# Editing a nanobody against a STAS/SEC14 domain-containing protein

The surface covered by this nanobody is a largely hydrophobic helical stretch and a neighbouring strand of the target, a STAS/SEC14 domain-containing protein. All complexes here are modelled, so both structures and binding outcomes are predictions rather than measurements.

Target sequence: MIALIEGLPPGTLGFRAHGQVTAEDYENIVVPDVEAAFALNRKLRLLYVTADDFTGFDPGAMWDDAKLSLRHFSGWDRVALVTDVVWLRGTAMAFSFAIPAQFRLFHGADIEEATRWITAP

Starting nanobody: QVQLQQSGGGLVQAGGSLRLSCAASGRIDDNYVFGWFRQAPGKEREFVGGIELPIGFTTYADSVRGRFTISRDDAKATVYLQMNSLKPEDTAVYYCATVNVATDYTVTEEDYIWGQGTQVTVSS

The predicted pose of the binder on its target:
Amino acid sequence: MIALIEGLPPGTLGFRAHGQVTAEDYENIVVPDVEAAFALNRKLRLLYVTADDFTGFDPGAMWDDAKLSLRHFSGWDRVALVTDVVWLRGTAMAFSFAIPAQFRLFHGADIEEATRWITAP
Amino acid sequence: QVQLQQSGGGLVQAGGSLRLSCAASGRIDDNYVFGWFRQAPGKEREFVGGIELPIGFTTYADSVRGRFTISRDDAKATVYLQMNSLKPEDTAVYYCATVNVATDYTVTEEDYIWGQGTQVTVSS
Repeated sequence: MIALIEGLPPGTLGFRAHGQVTAEDYENIVVPDVEAAFALNRKLRLLYVTADDFTGFDPGAMWDDAKLSLRHFSGWDRVALVTDVVWLRGTAMAFSFAIPAQFRLFHGADIEEATRWITAP
Repeated sequence: QVQLQQSGGGLVQAGGSLRLSCAASGRIDDNYVFGWFRQAPGKEREFVGGIELPIGFTTYADSVRGRFTISRDDAKATVYLQMNSLKPEDTAVYYCATVNVATDYTVTEEDYIWGQGTQVTVSS
């Protein structure tokens, strides 16, 4: 399940992952919001947070995330991933090599620092 | 402390193949992510391909997709870049890089460990 993180400035999107994230979560929530934001902004910043009940992604969700990120290859300015889940940190870091964005990994305890960084000028 | 030693570059004719090696020293486990980058004279460094553990997720730049393959040999703590169907525009210094993602601190690009670089020259 994906919930939106509210209160972020224009051009910055936030998502919170709960339980198992499905392809339907990406197709119905993440992809539409990201595409709508790119219609209004040349560059986006992304804050992505896993909740304590996060268990993973189904295979469709992982492919949808990869396709979305690569579709907008040069459109990412900053990406903050806030998670304590090691396999996700590794998978995301490997993928981040392919994107010319600033990418940072934060632990859950550092969400305030992540938010400050993603919204800083 | 992990260190990276690269080998396997050289001069090759267009259409040829090379295999680059990136041997890690020190302690390596499933918490390290590896990437290959290249930098041609007068250009910025660009991503070539990457691999992570334990899922084995690989990704490649569009310019090399279908021609380059990343693999690994866990027993030798080595990651390989197999380059086939080489073109003159593949001429560059190739770098491998790695980073530990299971640290207690925020991970940024400054935490990457870089190999020394390996020249690849593709003649027409």

Residues are numbered sequentially along each chain, without an antibody numbering scheme. Each round edits the parent, meaning the best design so far.

## Round 1: I55N

The I55N variant, set against the parent, is a weaker predicted binder. In CDR2, I55 rests against the target's W87, while the asparagine variant has no reliable modelled placement. A polar amide is probably a poor substitute for hydrocarbon beside the indole ring. The edit is dropped.

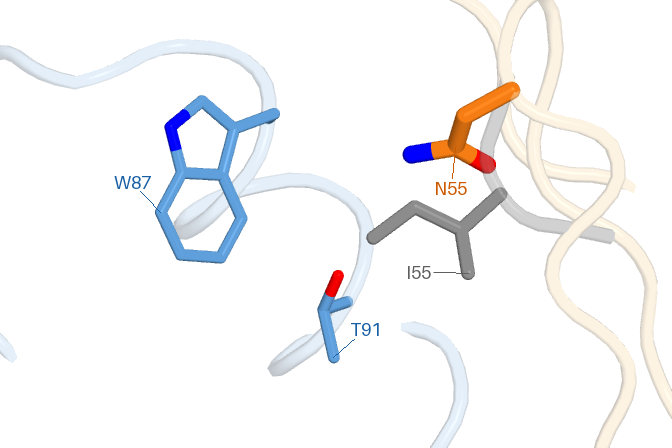
I55N near the target's W87 and T91, with the old side chain gray, the new one orange and target residues blue. These views use one predicted model apiece and draw its polar contacts as dashes; only those that persist from model to model count as bonds in the text.

## Round 2: Y105G

Relative to the parent, Y105G greatly weakens the predicted association. This CDR3 tyrosine only grazes the target's R89, L105 and H107, yet without it the complex cannot be modelled with confidence. Such light contacts do not explain the loss; glycine may leave the loop too flexible. Y105 stays.

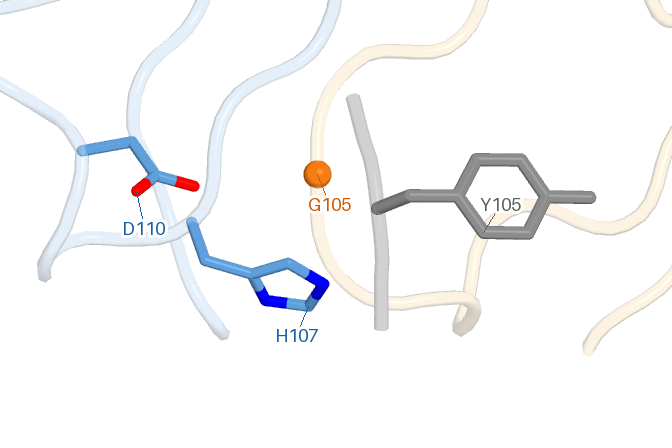
Y105G with the target's H107 and D110.

## Round 3: V99I

Predicted binding after V99I is sharply reduced. V99, in CDR3, lies against the target's M93, and the variant finds no dependable docked position. Isoleucine keeps the hydrophobic, branched character and adds just one carbon, which suggests there is little spare room here. The edit is discarded.

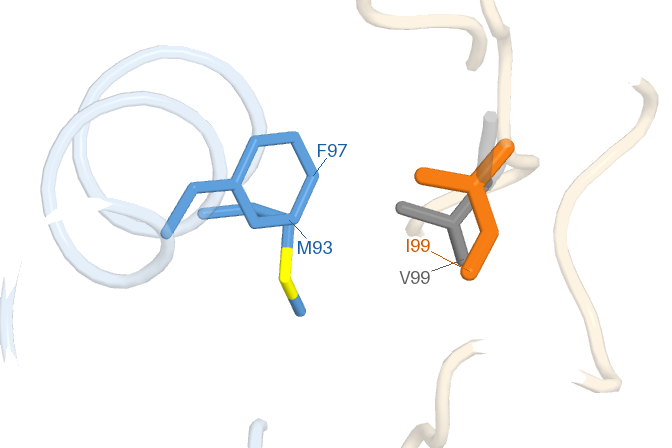
V99I beside the target's M93 and F97.

## Round 4: T106M

With T106M, the modelled association deteriorates. The binder's T106, in CDR3, touches both R104 and F106 on the target strand, whereas methionine keeps only R104. Elsewhere, the binder's E52 loses the target's A94, and its A102 loses the target's V86. A long, flexible side chain may seat the loop less well than a compact one. The parent stands.

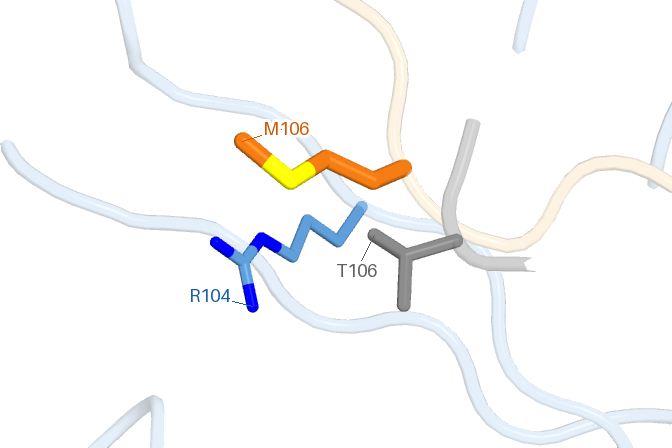
T106M and the target's R104, with the old binder laid onto the new pose.

## Round 5: V99L

For the binder carrying V99L, association is strongly disfavored in the prediction. Valine's contact with the target's M93 gives way to an uncertain binding arrangement. Leucine and isoleucine branch differently but both fare badly, so their extra bulk is the likely problem. V99 is retained.

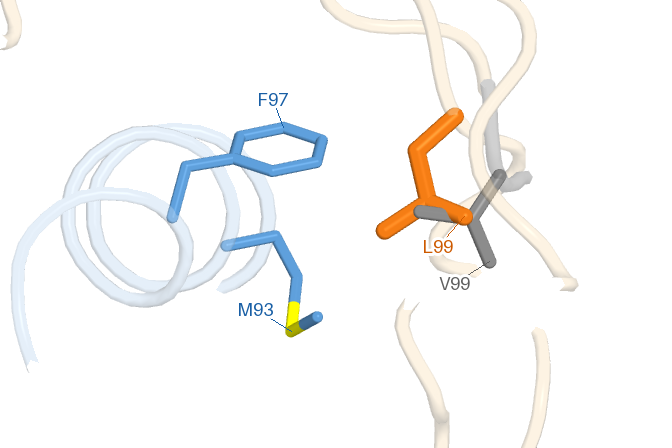
V99L beside the target's M93 and F97.

## Round 6: Y112F

Carrying Y112F, the binder is expected to attach far less firmly. Y112, in CDR3, meets the target's M93 and F97, and the phenylalanine variant yields no trustworthy pose. Only the hydroxyl is removed, and these hydrophobic contacts do not explain why it matters. It may help organize the binder itself. Tyrosine stays.

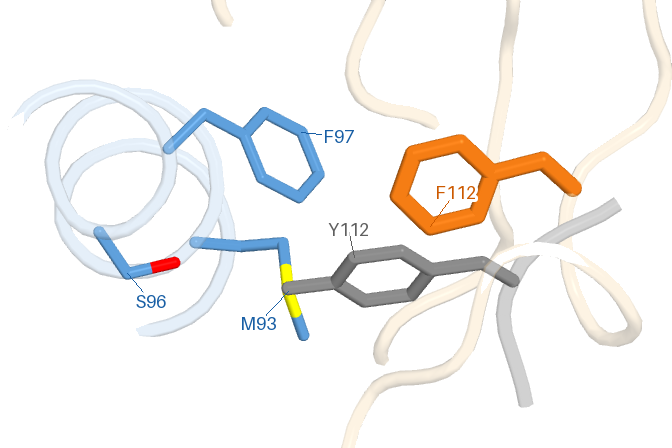
Y112F with the target's M93, S96 and F97.

## Round 7: V101T and Y112W

The variant with V101T and Y112W is a much weaker predicted binder than the parent. In CDR3, V101 nestles among the target's R89, G90, M93 and L105 and hydrogen-bonds to R89 through its backbone, while Y112 covers the target's M93 and F97. The variant cannot be placed reliably. Threonine brings polarity into a largely nonpolar site and tryptophan adds bulk, but their effects cannot be separated. Both are dropped.

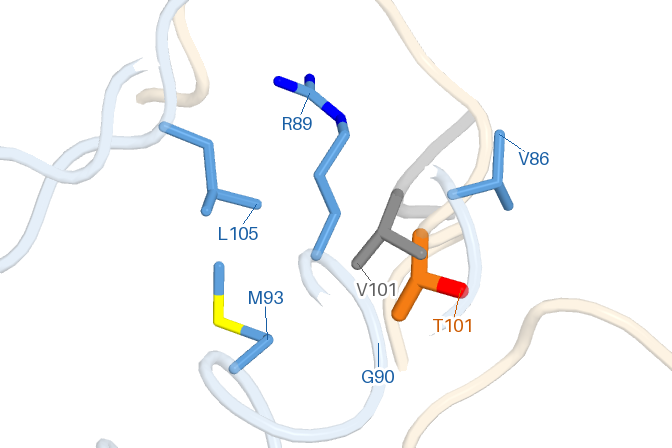
V101T among the target's V86, R89, G90, M93 and L105, with the variant laid onto the earlier design's pose.

## Round 8: F57W

Relative to the parent, F57W greatly weakens the computed association. F57, in CDR2, leans on the target's F95, and with tryptophan the docking becomes uncertain. The side chain is still aromatic, so the larger double ring may simply fit poorly against the helix. F57 remains.

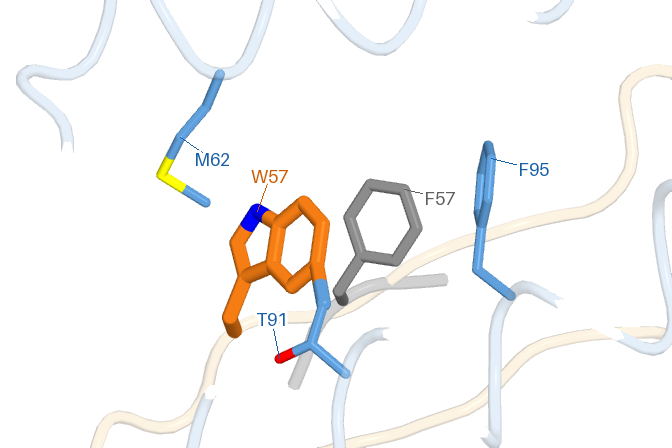
F57W near the target's M62, T91 and F95.

## Round 9: V107L

Predicted binding after V107L falls steeply. The binder's V107, in CDR3, contacts the target's M93 and L105 and forms a backbone-to-backbone hydrogen bond with L105. No convincing complex emerges with leucine. Valine suits an extended backbone, and the longer side chain may disturb this pairing with the target strand. The edit is set aside.

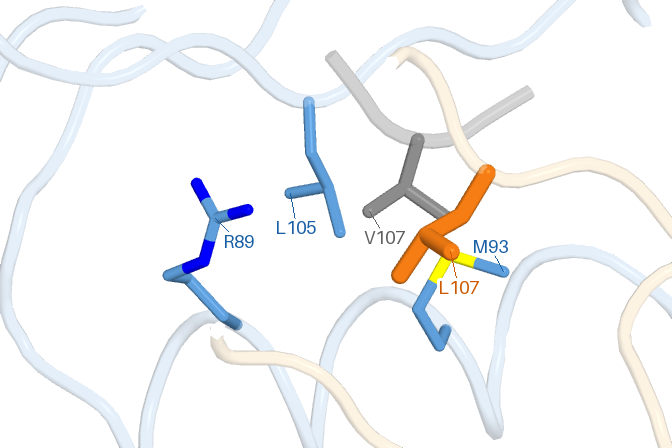
V107L with the target's R89, M93 and L105.

## Round 10: G35Y

With G35Y, the modelled association deteriorates severely. G35, in CDR1, only brushes the target's F97, and the tyrosine variant has no well-defined position on the target. The absence of a side chain may be what leaves room for F97 or for neighbouring binder residues. Glycine is kept.

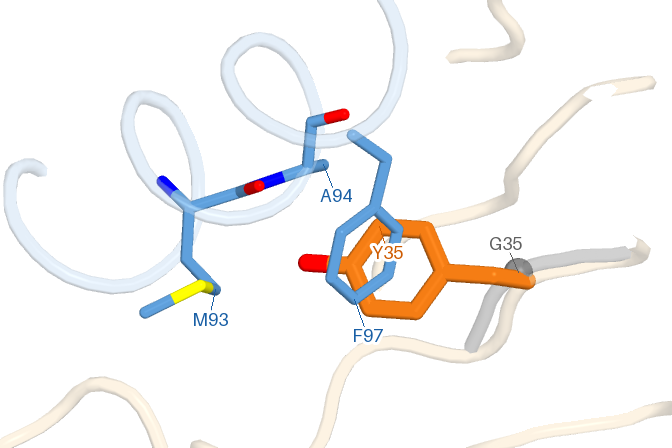
G35Y near the target's M93, A94 and F97, with the variant laid onto the earlier design's pose.

## Round 11: V101W

For the binder carrying V101W, predicted association is heavily disfavored relative to the parent. Valine fits closely among the target's R89, G90, M93 and L105, but the tryptophan variant cannot be docked with confidence. An indole is probably too large for this space between helix and strand. V101 stays.

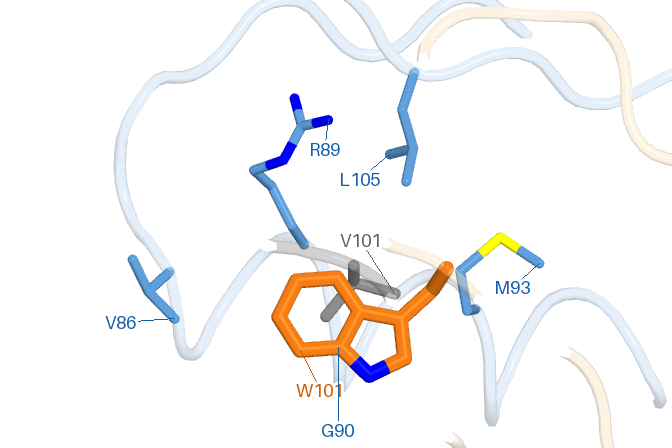
V101W among the target's V86, R89, G90, M93 and L105.

## Round 12: D111N

Carrying D111N, the binder is expected to attach more firmly. Neither aspartate nor asparagine at this CDR3 position makes lasting contact with the target, so contacts do not explain the gain. Removing a negative charge while keeping the shape may help the loop's conformation or the overall electrostatics. This variant becomes the parent.

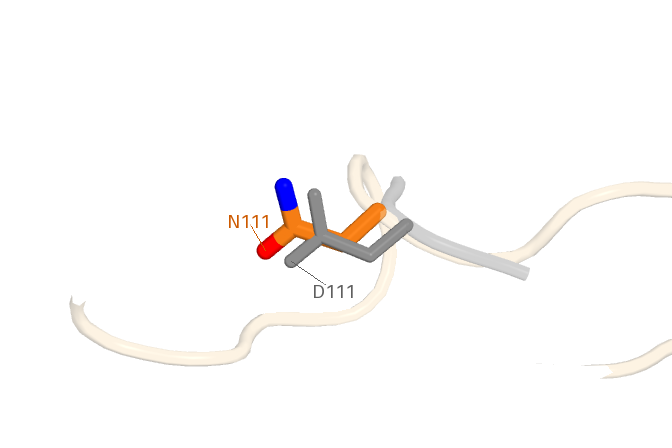
D111N, with no target residue close enough to be drawn.

## Round 13: P54R and I55F

The variant with P54R and I55F, set against the parent, is a stronger predicted binder. In the current parent's CDR2, P54 has no persistent target contact and I55 only skims the target's T91. Afterwards, R54 and F55 both lie against the target's W87. The binder's T59 gains a hydrogen bond to the backbone of the target's A94, while the binder's E52 loses the target's T91.

Arginine and phenylalanine both offer flat groups that suit an indole, which may account for the gain, though neither edit can be credited alone. Both are carried forward.

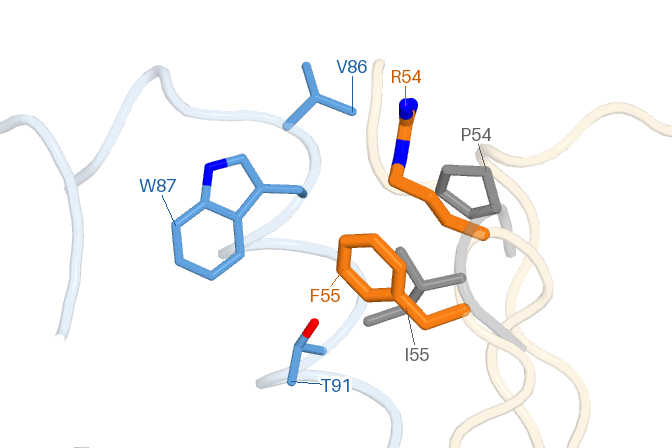
P54R and I55F with the target's V86, W87 and T91.

## Round 14: V33S

Relative to the parent, V33S greatly weakens the predicted association. V33, in CDR1, spans the target's G90, M93, A94 and F97. Serine keeps M93 and hydrogen-bonds to the G90 backbone, but gives up A94 and F97. The binder's E52 regains the target's T91, while its T59 loses the bond to A94. The new hydrogen bond apparently cannot repay the lost hydrophobic coverage. V33 is retained.

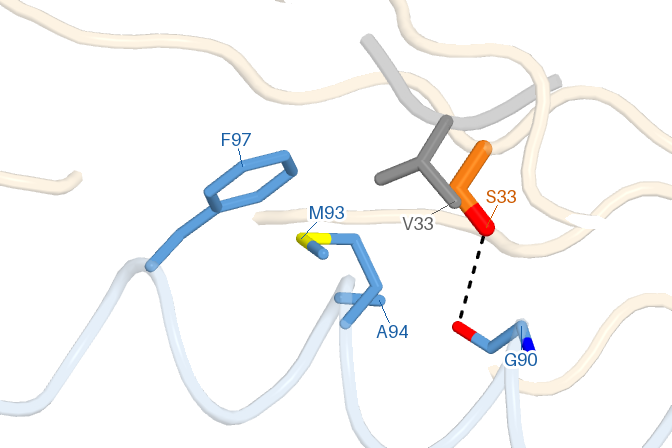
V33S facing the target's G90, M93, A94 and F97.

## Round 15: F34V

Predicted binding after F34V is essentially unchanged. Both residues at this CDR1 position make only marginal contact with the target's F97. The side chain probably points into the nanobody and contributes little directly to the interface. With no gain, the parent keeps F34.

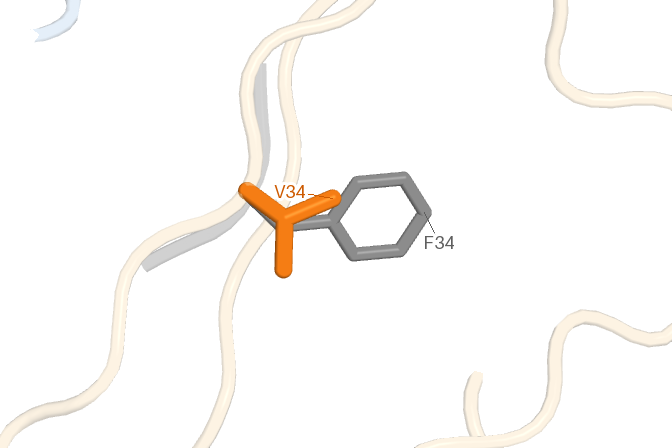
F34V, with no target residue near enough to be shown.

## Round 16: T106V

With T106V, the modelled association improves. Valine contacts the target's R104 and F106, just as threonine does. It preserves the compact, branched shape that methionine lacks and replaces a hydroxyl with a methyl, probably a better match for the aromatic ring and the hydrocarbon part of the arginine. The edit joins the parent.

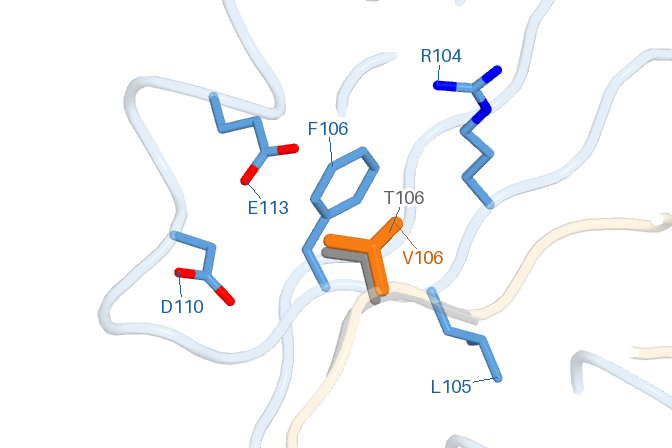
T106V beside the target's R104, L105, F106, D110 and E113.

## Round 17: E52T

For the binder carrying E52T, predicted association is disfavored relative to the parent. In this parent, E52 of CDR2 runs along the target's G90, T91 and A94, whereas threonine reaches only G90. The binder's F57 also shifts from the target's A94 to F95. Glutamate's length seems useful for covering the helix, although a role for its charge is not excluded. E52 stays.

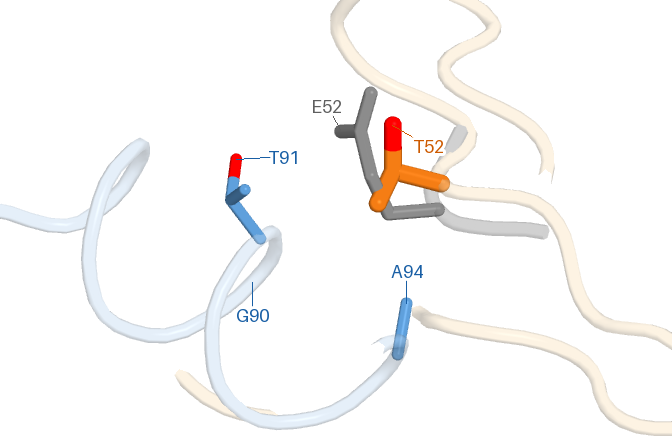
E52T along the target's G90, T91 and A94.

## Round 18: V106G

Carrying V106G, the binder is expected to attach much less firmly. Glycine gives up valine's contacts with the target's R104 and F106, making a backbone-to-backbone hydrogen bond with the target's L105 instead. The binder's V107 gains contact with the target's M93, but the binder's E52 loses A94 and its T103 loses a backbone hydrogen bond to the target's H107. Lost packing and a looser loop probably outweigh the gains. The edit is dropped.

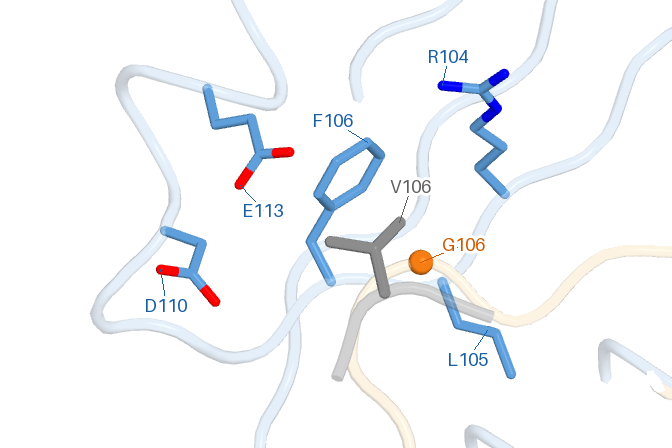
V106G beside the target's R104, L105, F106, D110 and E113.

## The resulting design

The best design is the one from round 16, carrying P54R, I55F, T106V and D111N. It is predicted to bind far better than the starting nanobody, and its interface is modelled with confidence.

Final nanobody: QVQLQQSGGGLVQAGGSLRLSCAASGRIDDNYVFGWFRQAPGKEREFVGGIELRFGFTTYADSVRGRFTISRDDAKATVYLQMNSLKPEDTAVYYCATVNVATDYVVTEENYIWGQGTQVTVSS

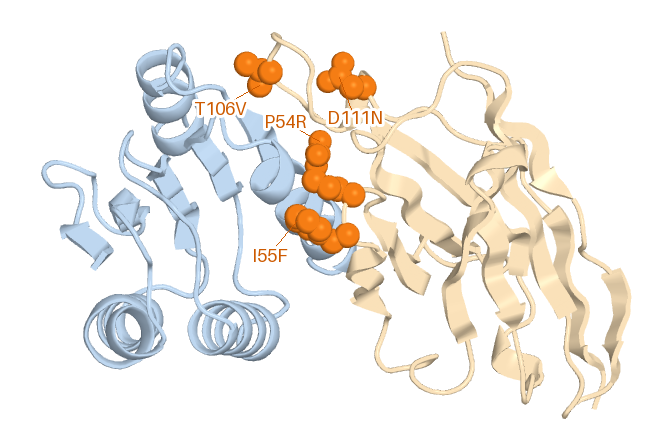
The whole final complex, with the target pale blue, the binder pale orange and the side chains that differ from the start as orange spheres.

## What this target wants from a binder

On the target helix, the predictions favor close hydrophobic coverage of G90, M93, A94 and F97. The binder's V33, V99, V101 and Y112 converge on M93, and its framework residues F37 and F47 help cover F97. In CDR2, the models favor the long E52, phenylalanine over tryptophan at 57, and R54 with F55 as a pair against the target's W87.

Along the target strand, they favor small branched side chains: the binder's V106 against R104 and F106, and its V107 pairing backbones with L105. Backbone hydrogen bonds from the binder's V101 and T103 to the target's R89 and H107 accompany this packing. Asparagine is preferred to aspartate at binder position 111, and Y105 is worth keeping despite its slight contact.

The predictions argue against extra bulk at binder positions 35, 57, 99, 101 and 107, small polar replacements at 33 or 55, glycine at 105 or 106, methionine at 106, and loss of the Y112 hydroxyl. In these models, a new hydrogen bond does not make up for losing a well-fitted hydrophobic side chain.